# Tuning a nanobody against a Maleae S-protein homolog

The target was an S-protein homolog from Maleae, the apple and pear tribe, possibly just one domain of the protein. Its site was a surface of strands and adjoining loops, with a mix of aliphatic, aromatic and charged side chains.

Target sequence: MSDAVTVVIENYLWDQSGDSPLKVHCKSKDDDLGVHAVPLADSYEFKFHPNIFRTTLFYCSFEWPGQFHHFDIYDQGRDGGCVLDESVCLWRIQVNGPCRFNGYTGSYDLLYAWKD

Starting nanobody (VHH, 117 residues): QVQLQESGGGLVQAGGSLRLSCAASGSSLSNSNLGWYRQAPGKQRELVAVIVRSVTAYADSVKGRFTISRDNAKNTVYLQMDSLRPEDTAVYYCNAEARNPYSEQYWGQGTQVTVSS

Modelled complex:
Amino acid sequence: MSDAVTVVIENYLWDQSGDSPLKVHCKSKDDDLGVHAVPLADSYEFKFHPNIFRTTLFYCSFEWPGQFHHFDIYDQGRDGGCVLDESVCLWRIQVNGPCRFNGYTGSYDLLYAWKD
Amino acid sequence: QVQLQESGGGLVQAGGSLRLSCAASGSSLSNSNLGWYRQAPGKQRELVAVIVRSVTAYADSVKGRFTISRDNAKNTVYLQMDSLRPEDTAVYYCNAEARNPYSEQYWGQGTQVTVSS
């Protein structure tokens, strides 16, 4: 059993949704995590054990008023360098894309484009 | 604005323990992401531990030996360091990031930890 990974998804959509929450819906090959409503500046988190073949993938949709986007929030090949030796992946959801915490710089400076 | 002051550093023998404190003034830490970083001479600053809401995480090099915690009533974040090793020698900095549109970050001045063999 590999060590658990925690993914944290923070709603950082300042000035975009008023009081409407960010709706997050994540799935993997084997799991559907359901829809989670994340208020502004709040977060949704989930834990899993990455598979030994290093192919674990969580793909998600992100919805707020007038906007609907997709992004693979955890891709074991890409995210093997998540913060703190792959145990925690910290994400902020912004209009121009999800942004990951960079443990080397101490800031959220790893900006990714929406997958569409 | 917010001022962060670390304390609790010093000289300790390998295998010993220290508890670092970081007291905040000017604003509450209760709505902030909190972290401890360290920087050894000639090396880049590295993350040691972080609290993001209810989630704590640790660098692999300190996992099982260090514990980050906070006391919102005292407006203070702590780093308990056990089983210290010479390679833990560094200046330790606390960091707070406000969860607001500006993502304001605040850093302390640092406290020296020296672990002798």
């Amino acid at each position: 059993m590999s060590d658990a990974v925690t993914v944290v998804i923070e709603n950082y959509l300042w000035d975009q949704s008023g009081d409407s929450p960010l709706k997050v819906h994540c799935k993997s090959k084997d799991d559907d995590l359901g829809v989670h409503a994340v208020p502004l500046a709040d977060s949704y988190e989930f834990k899993f054990h990455p598979n030994i073949f290093r192919t674990t993938l969580f793909y998600c949709s992100f919805e707020w008023p007038g906007q609907f986007h997709h992004f693979d929030i955890y891709d074991q090949g890409r995210d093997g360098g998540c913060v703190l030796d792959e145990s925690v992946c910290l994400w902020r959801i912004q209009v121009n894309g999800p942004c990951r915490f960079n443990g080397y710089t101490g800031s959220y400076d790893l900006l990714y484009a929406w997958k569409d | 604005q917010v001022q962060l002051q670390e304390s609790g550093g010093g000289l300790v023998q390998a295998g010993g323990s220290l508890r670092l404190s970081c007291a905040a003034s000017g604003s509450s830490l209760s709505n902030s992401n909190l972290g401890w970083y360290r920087q050894a001479p000639g090396k880049q600053r590295e993350l040691v531990a972080v609290i993001v809401r209810s989630v704590t995480a640790y660098a692999d090099s300190v996992k099982g030996r260090f514990t980050i915690s906070r006391d919102n009533a005292k407006n203070t974040v702590y780093l308990q360091m056990d089983s210290l090793r010479p390679e833990d020698t560094a200046v330790y900095y606390c960091n707070a990031e406000a969860r607001n549109p500006y993502s304001e970050q605040y850093w302390g001045q640092g406290t020296q930890v020296t672990v002798s063999s």

The structures and effects on binding are a model's presumably sensible estimates, and none was measured. Numbering runs sequentially along each chain, with no antibody scheme. Mutations always refer to the binder, and each mutant was compared with the baseline, the best design up to that point.

## CDR2 and CDR3 on the strands

The first mutant combined V52F in CDR2 with E97V in CDR3, and its predicted affinity was higher. V52 had rested on the target's L90, whereas the larger phenylalanine reached V8 and E10. Position 97 traded a salt bridge with the target's R92 for packing against Y108, which also gained a hydrogen bond from binder N33. Extra nonpolar contact may have outweighed the lost charge pair, though neither mutation could be credited alone. Both went into the baseline.

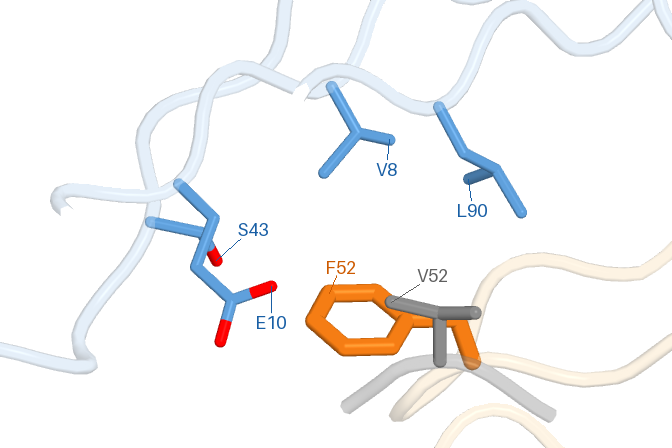
V52F beside target V8, E10, S43 and L90, with the old side chain in gray, the new one in orange and target residues in blue. Each close-up shows one of several predicted models, with close polar atoms joined by dashes; the text follows the consensus of the predictions, so the two can differ.

N95K, in CDR3, was predicted to be very harmful. The asparagine had only grazed the target's F101 and G106. Lysine hydrogen-bonded to the backbone of target T105 and G106, but binder Q105 lost its bonds to those same residues, and binder N33 lost its bond to Y108. Confining a charge beside an aromatic patch was probably costly.

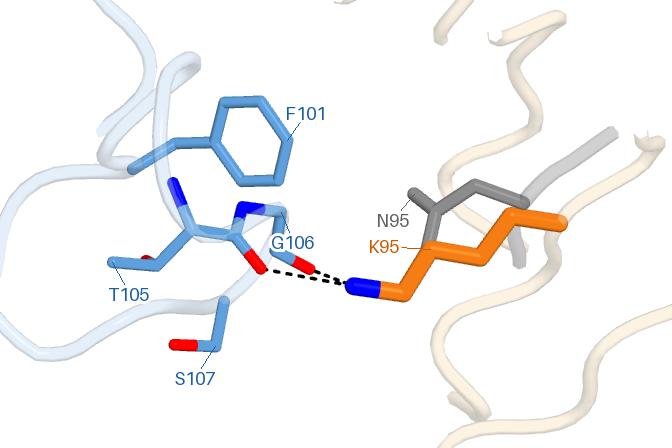
N95K with target F101, T105, G106 and S107.

## CDR3 around target Y12, R92 and Y108

With S103L, predicted affinity fell. The serine had hydrogen-bonded to the target's Y12 and R92, and leucine could only lie against them. Nonpolar contact seemed a poor substitute where the target offered polar partners.

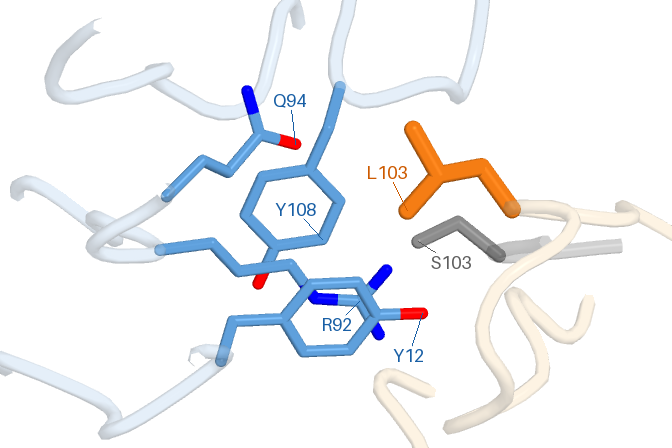
S103L with target Y12, R92, Q94 and Y108.

The double mutant V97Q and N100V was also predicted to be harmful. Glutamine kept the contact with target Y108, added F101 and bonded to the G106 backbone, while V100 preserved the main-chain bond to target Y12. However, binder N33 and Q105 lost the same hydrogen bonds as in N95K, although Q105 found target S107 instead. The blame could not be assigned to either mutation.

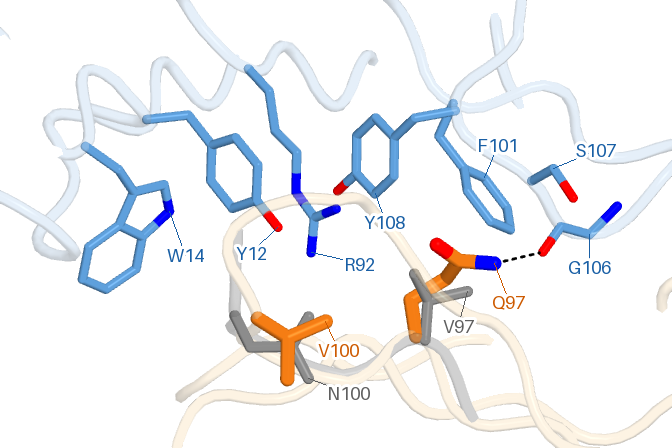
V97Q and N100V with target Y12, W14, R92, F101, G106, S107 and Y108.

S103N was predicted to be harmless, with no real gain. Asparagine retained the hydrogen bonds to target Y12 and R92 and added Q94. Set beside the leucine result, this suggested that polarity mattered here more than serine itself. The baseline kept S103.

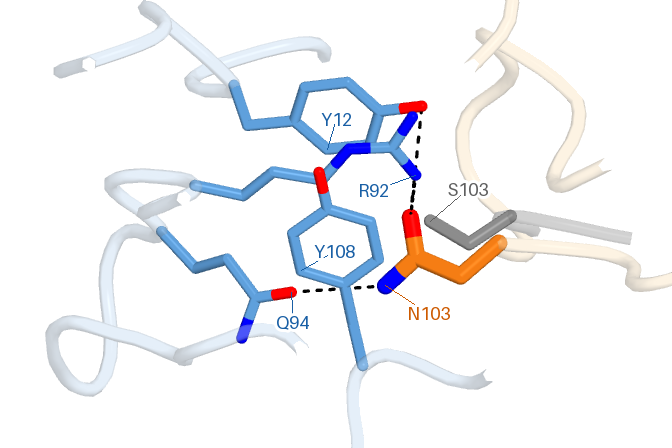
S103N with target Y12, R92, Q94 and Y108.

## Side chains flanking the paratope

Y58K, in CDR2, left predicted affinity about the same. Tyrosine had only brushed the target's L84 and E86, and lysine brushed L84 alone, so the ring had apparently contributed little.

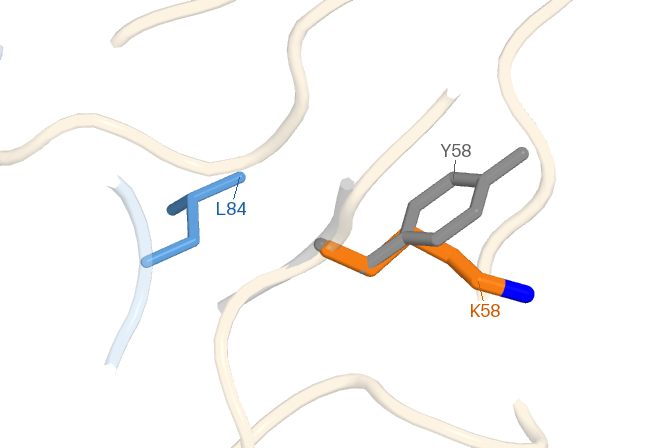
Y58K near target L84.

Predicted affinity was likewise steady with V97I. Valine had touched target Y108, and isoleucine extended that contact to F101, G106 and S107. There was evidently room for another methylene, but wider contact brought no modelled benefit, and valine stayed.

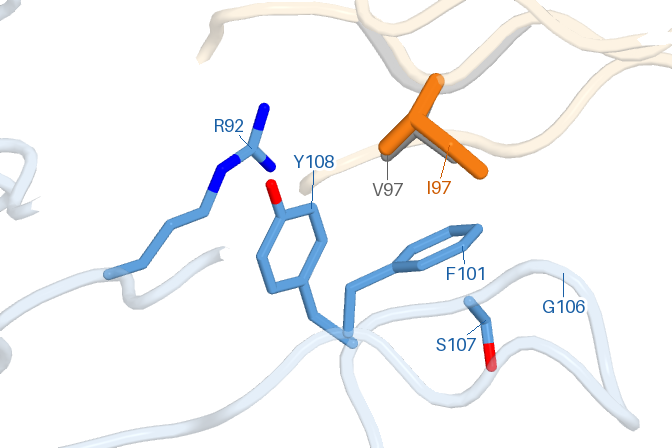
V97I with target R92, F101, G106, S107 and Y108.

A98D, in CDR3, was predicted to be neutral. Both alanine and aspartate hydrogen-bonded to the target's R92 through their own main chain. The new carboxylate formed no salt bridge, a reminder that an acid placed near an arginine need not pair with it.

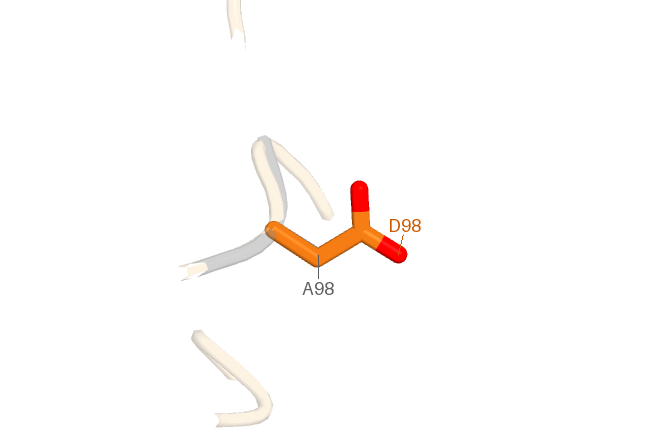
A98D, with no target residue close enough to be drawn.

Back in CDR2, S54R made no appreciable difference to predicted affinity. The serine was only loosely in touch with the target's E45 in this baseline, and arginine did no better despite its complementary charge. Binder F52 picked up target L90, but the mutation was not retained.

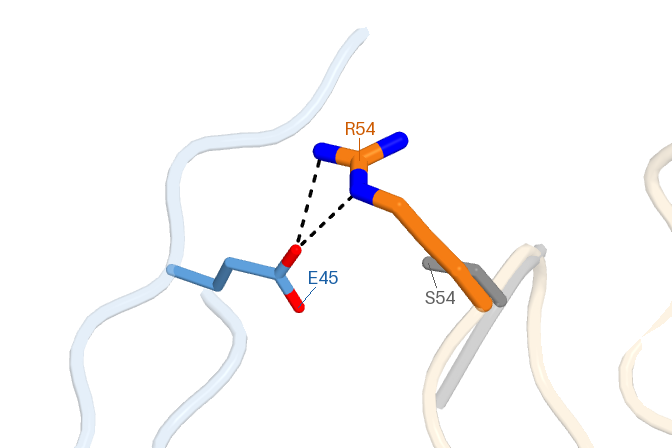
S54R near target E45.

The Y58L mutant was predicted to be harmless too. Like lysine, leucine merely skimmed target L84 and no longer reached E86. With aromatic, charged and aliphatic residues all faring alike, position 58 looked peripheral.

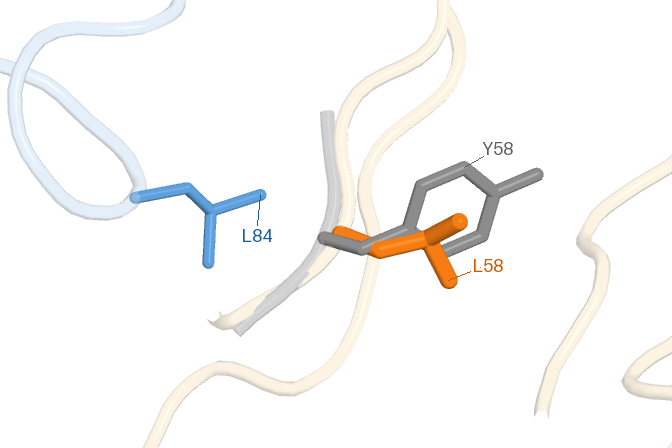
Y58L near target L84.

## CDR3 from target G106 to Y12

Predicted affinity rose with N95L. Where asparagine had made only glancing contact, leucine settled against the target's G106. Binder Q105 gained a hydrogen bond to target S107, while binder N33 came off F101. Glycine leaves its backbone exposed for close packing, so an uncharged, nonpolar side chain plausibly suited this spot better than asparagine or lysine. L95 joined the baseline.

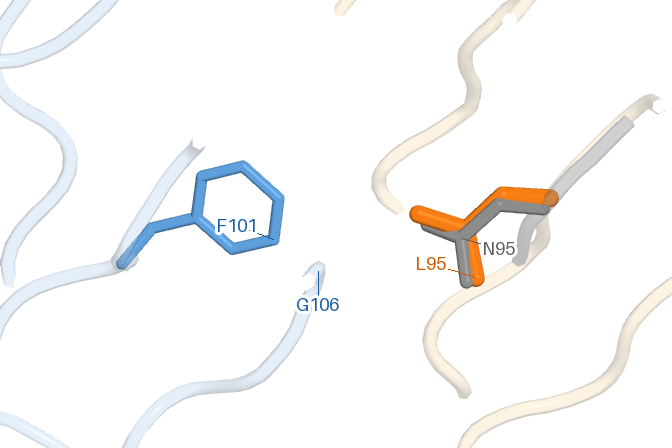
N95L with target F101 and G106.

N100E was predicted to be harmful. The main-chain hydrogen bond from N100 to target Y12 disappeared, leaving glutamate scarcely in contact, and binder R53 lost its bond to target S43. The longer side chain may have unsettled the loop.

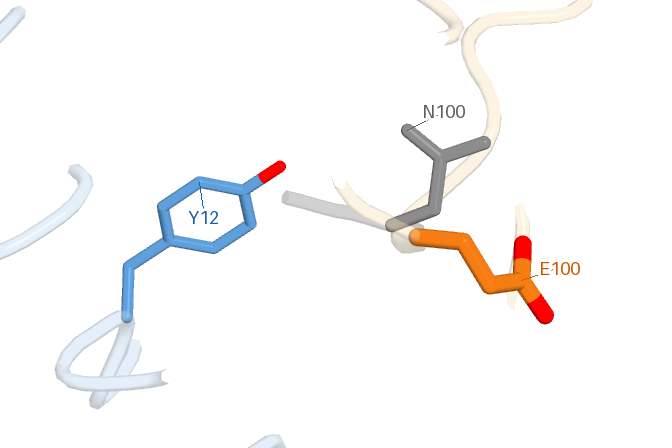
N100E near target Y12.

S103I also lowered predicted affinity. In this baseline the serine hydrogen-bonded to target R92, whereas isoleucine made no lasting contact. Binder Q105 lost its bonds to the target backbone at T105 and G106, and a new salt bridge from binder R99 to target E10 was apparently not enough to compensate.

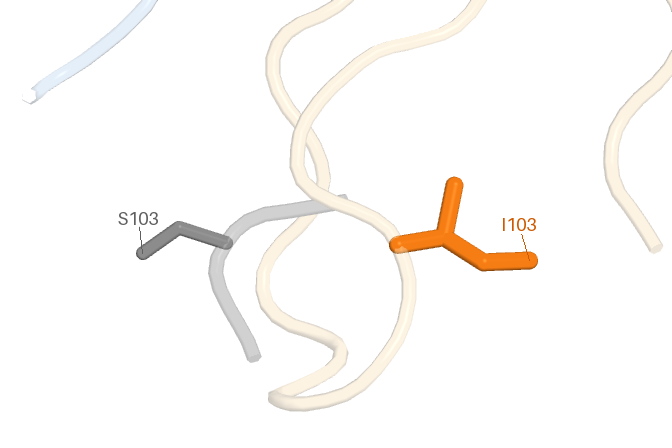
S103I, with the old binder overlaid on the new pose and no target residue close enough to be drawn.

For S103F, predicted affinity was far lower. The bond to target R92 vanished, and the ring found no stable partner. All the hydrophobic replacements had thus sacrificed the hydrogen bonding that asparagine preserved. Bulk may have made phenylalanine the worst, though the contacts alone did not explain the size of the drop.

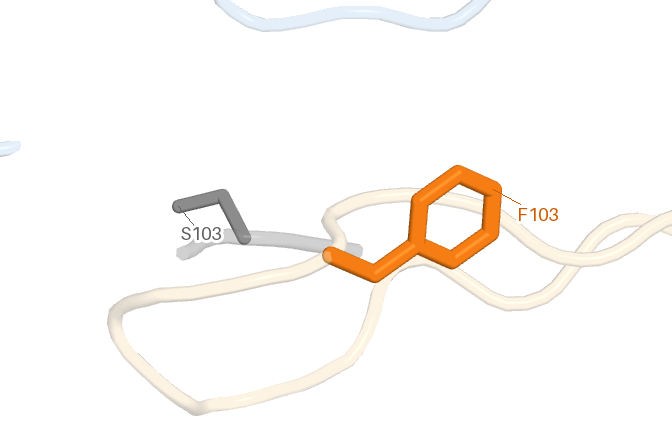
S103F, with the old binder overlaid on the new pose and no target residue near enough to show.

## CDR2 around target E10 and S43, and the CDR3 tip

F52Y was predicted to be neither helpful nor harmful. By now the phenylalanine lay against the target's V8, E10, S43 and L90, and tyrosine kept all but E10. Its hydroxyl found no hydrogen-bond partner, so the shared ring was probably what counted. F52 remained.

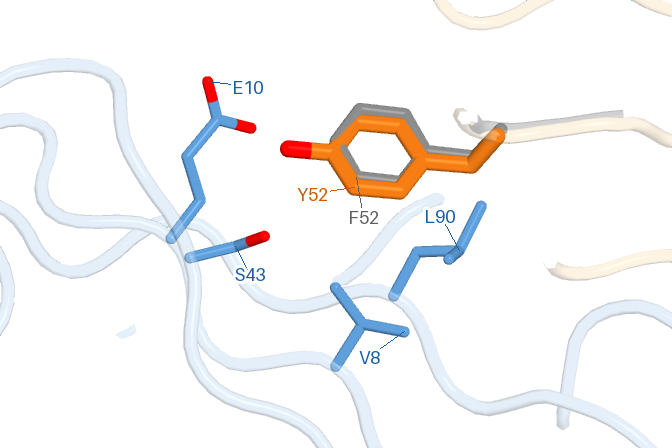
F52Y with target V8, E10, S43 and L90.

N100D left predicted affinity essentially unchanged and was not adopted. Aspartate, close to asparagine in shape, maintained the main-chain bond to target Y12. This suggested that glutamate's problem had been its length or its effect on the loop, more than negative charge.

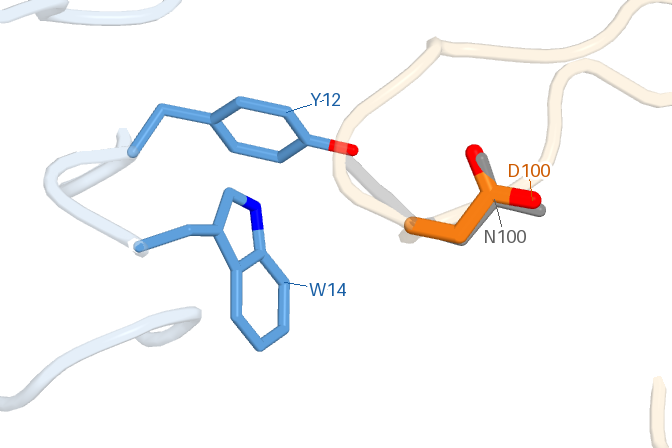
N100D with target Y12 and W14.

R53F, in CDR2, was predicted to be helpful. Arginine had formed a salt bridge with the target's D42 and a hydrogen bond with S43; phenylalanine packed against both and against E10. Its neighbor F52 left target V8 and gained F101 and Y108, and binder Y37 packed against target G103. Exposed salt bridges are often worth little because water competes for both charges, so broader packing plausibly repaid the loss. Binder Q105 also lost its bonds to the target backbone, showing that these were dispensable here. F53 entered the baseline.

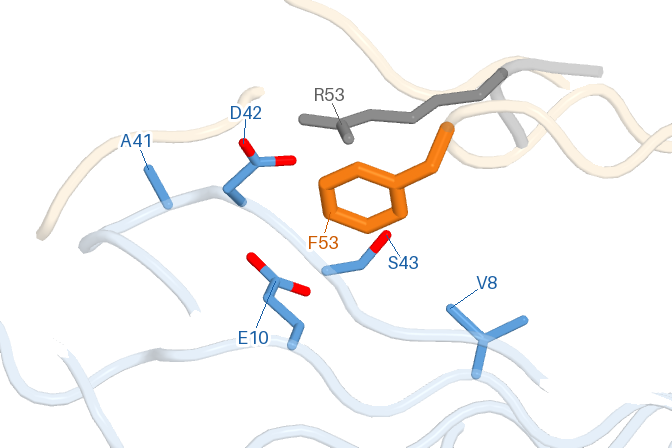
R53F with target V8, E10, A41, D42 and S43.

P101M, in CDR3, was predicted to be harmless but no better. Methionine leaned on target W14 as proline had. It also made a main-chain bond to target Y12, while binder S103 lost its own, which looked like an even exchange. Proline stayed.

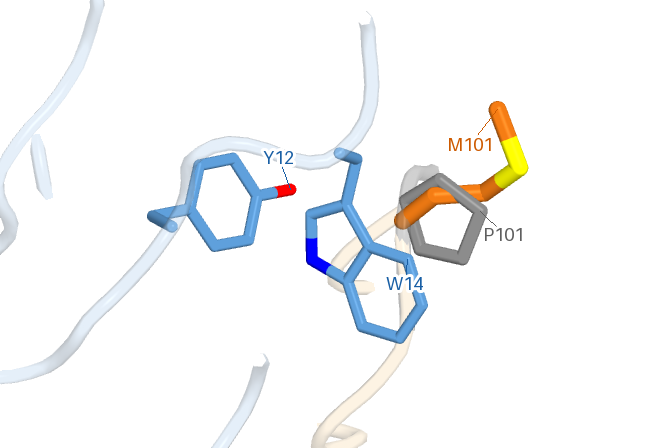
P101M with target Y12 and W14.

## What the predictions favor on this surface

The best design was the R53F mutant, carrying V52F, R53F, N95L and E97V. Its predicted affinity was far higher than that of the starting nanobody, and its interface was modelled with confidence.

Final sequence: QVQLQESGGGLVQAGGSLRLSCAASGSSLSNSNLGWYRQAPGKQRELVAVIFFSVTAYADSVKGRFTISRDNAKNTVYLQMDSLRPEDTAVYYCLAVARNPYSEQYWGQGTQVTVSS

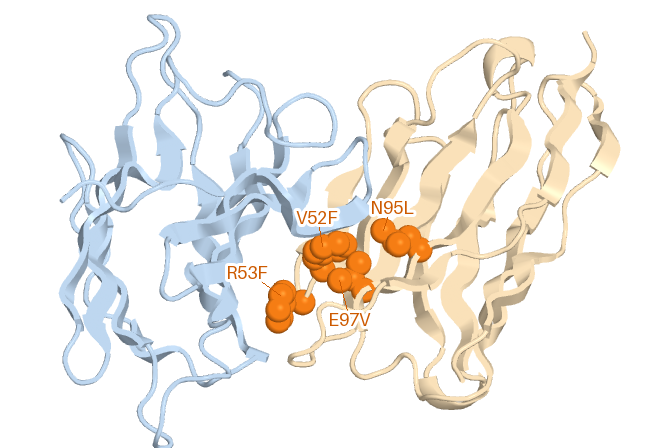
The final complex, with the target in pale blue, the binder in pale orange and side chains that differ from the start as orange spheres.

The predictions favored nonpolar packing across the strands. In CDR2, that meant an aromatic at 52, finally against target L90, F101 and Y108, and phenylalanine at 53 over E10, D42 and S43. In CDR3, leucine suited 95, beside target F101 and G106, while valine and isoleucine served equally at 97. Binder V55 on target T6 and V8, L47 and V50 on target L84, and Y37 on target G103 also supported the modelled interface, but were never varied.

Around the target's Y12 and R92, the preference was polar: serine or asparagine at 103, and asparagine or aspartate at 100, with the main-chain bond to Y12 intact. Proline or methionine at 101 covered target W14. Positions 54, 58 and 98 tolerated the changes tried, and new charges there earned nothing. The choices to avoid, by these predictions, were lysine at 95, glutamate at 100, the pairing of Q97 with V100, and bulky hydrophobic residues at 103, above all phenylalanine.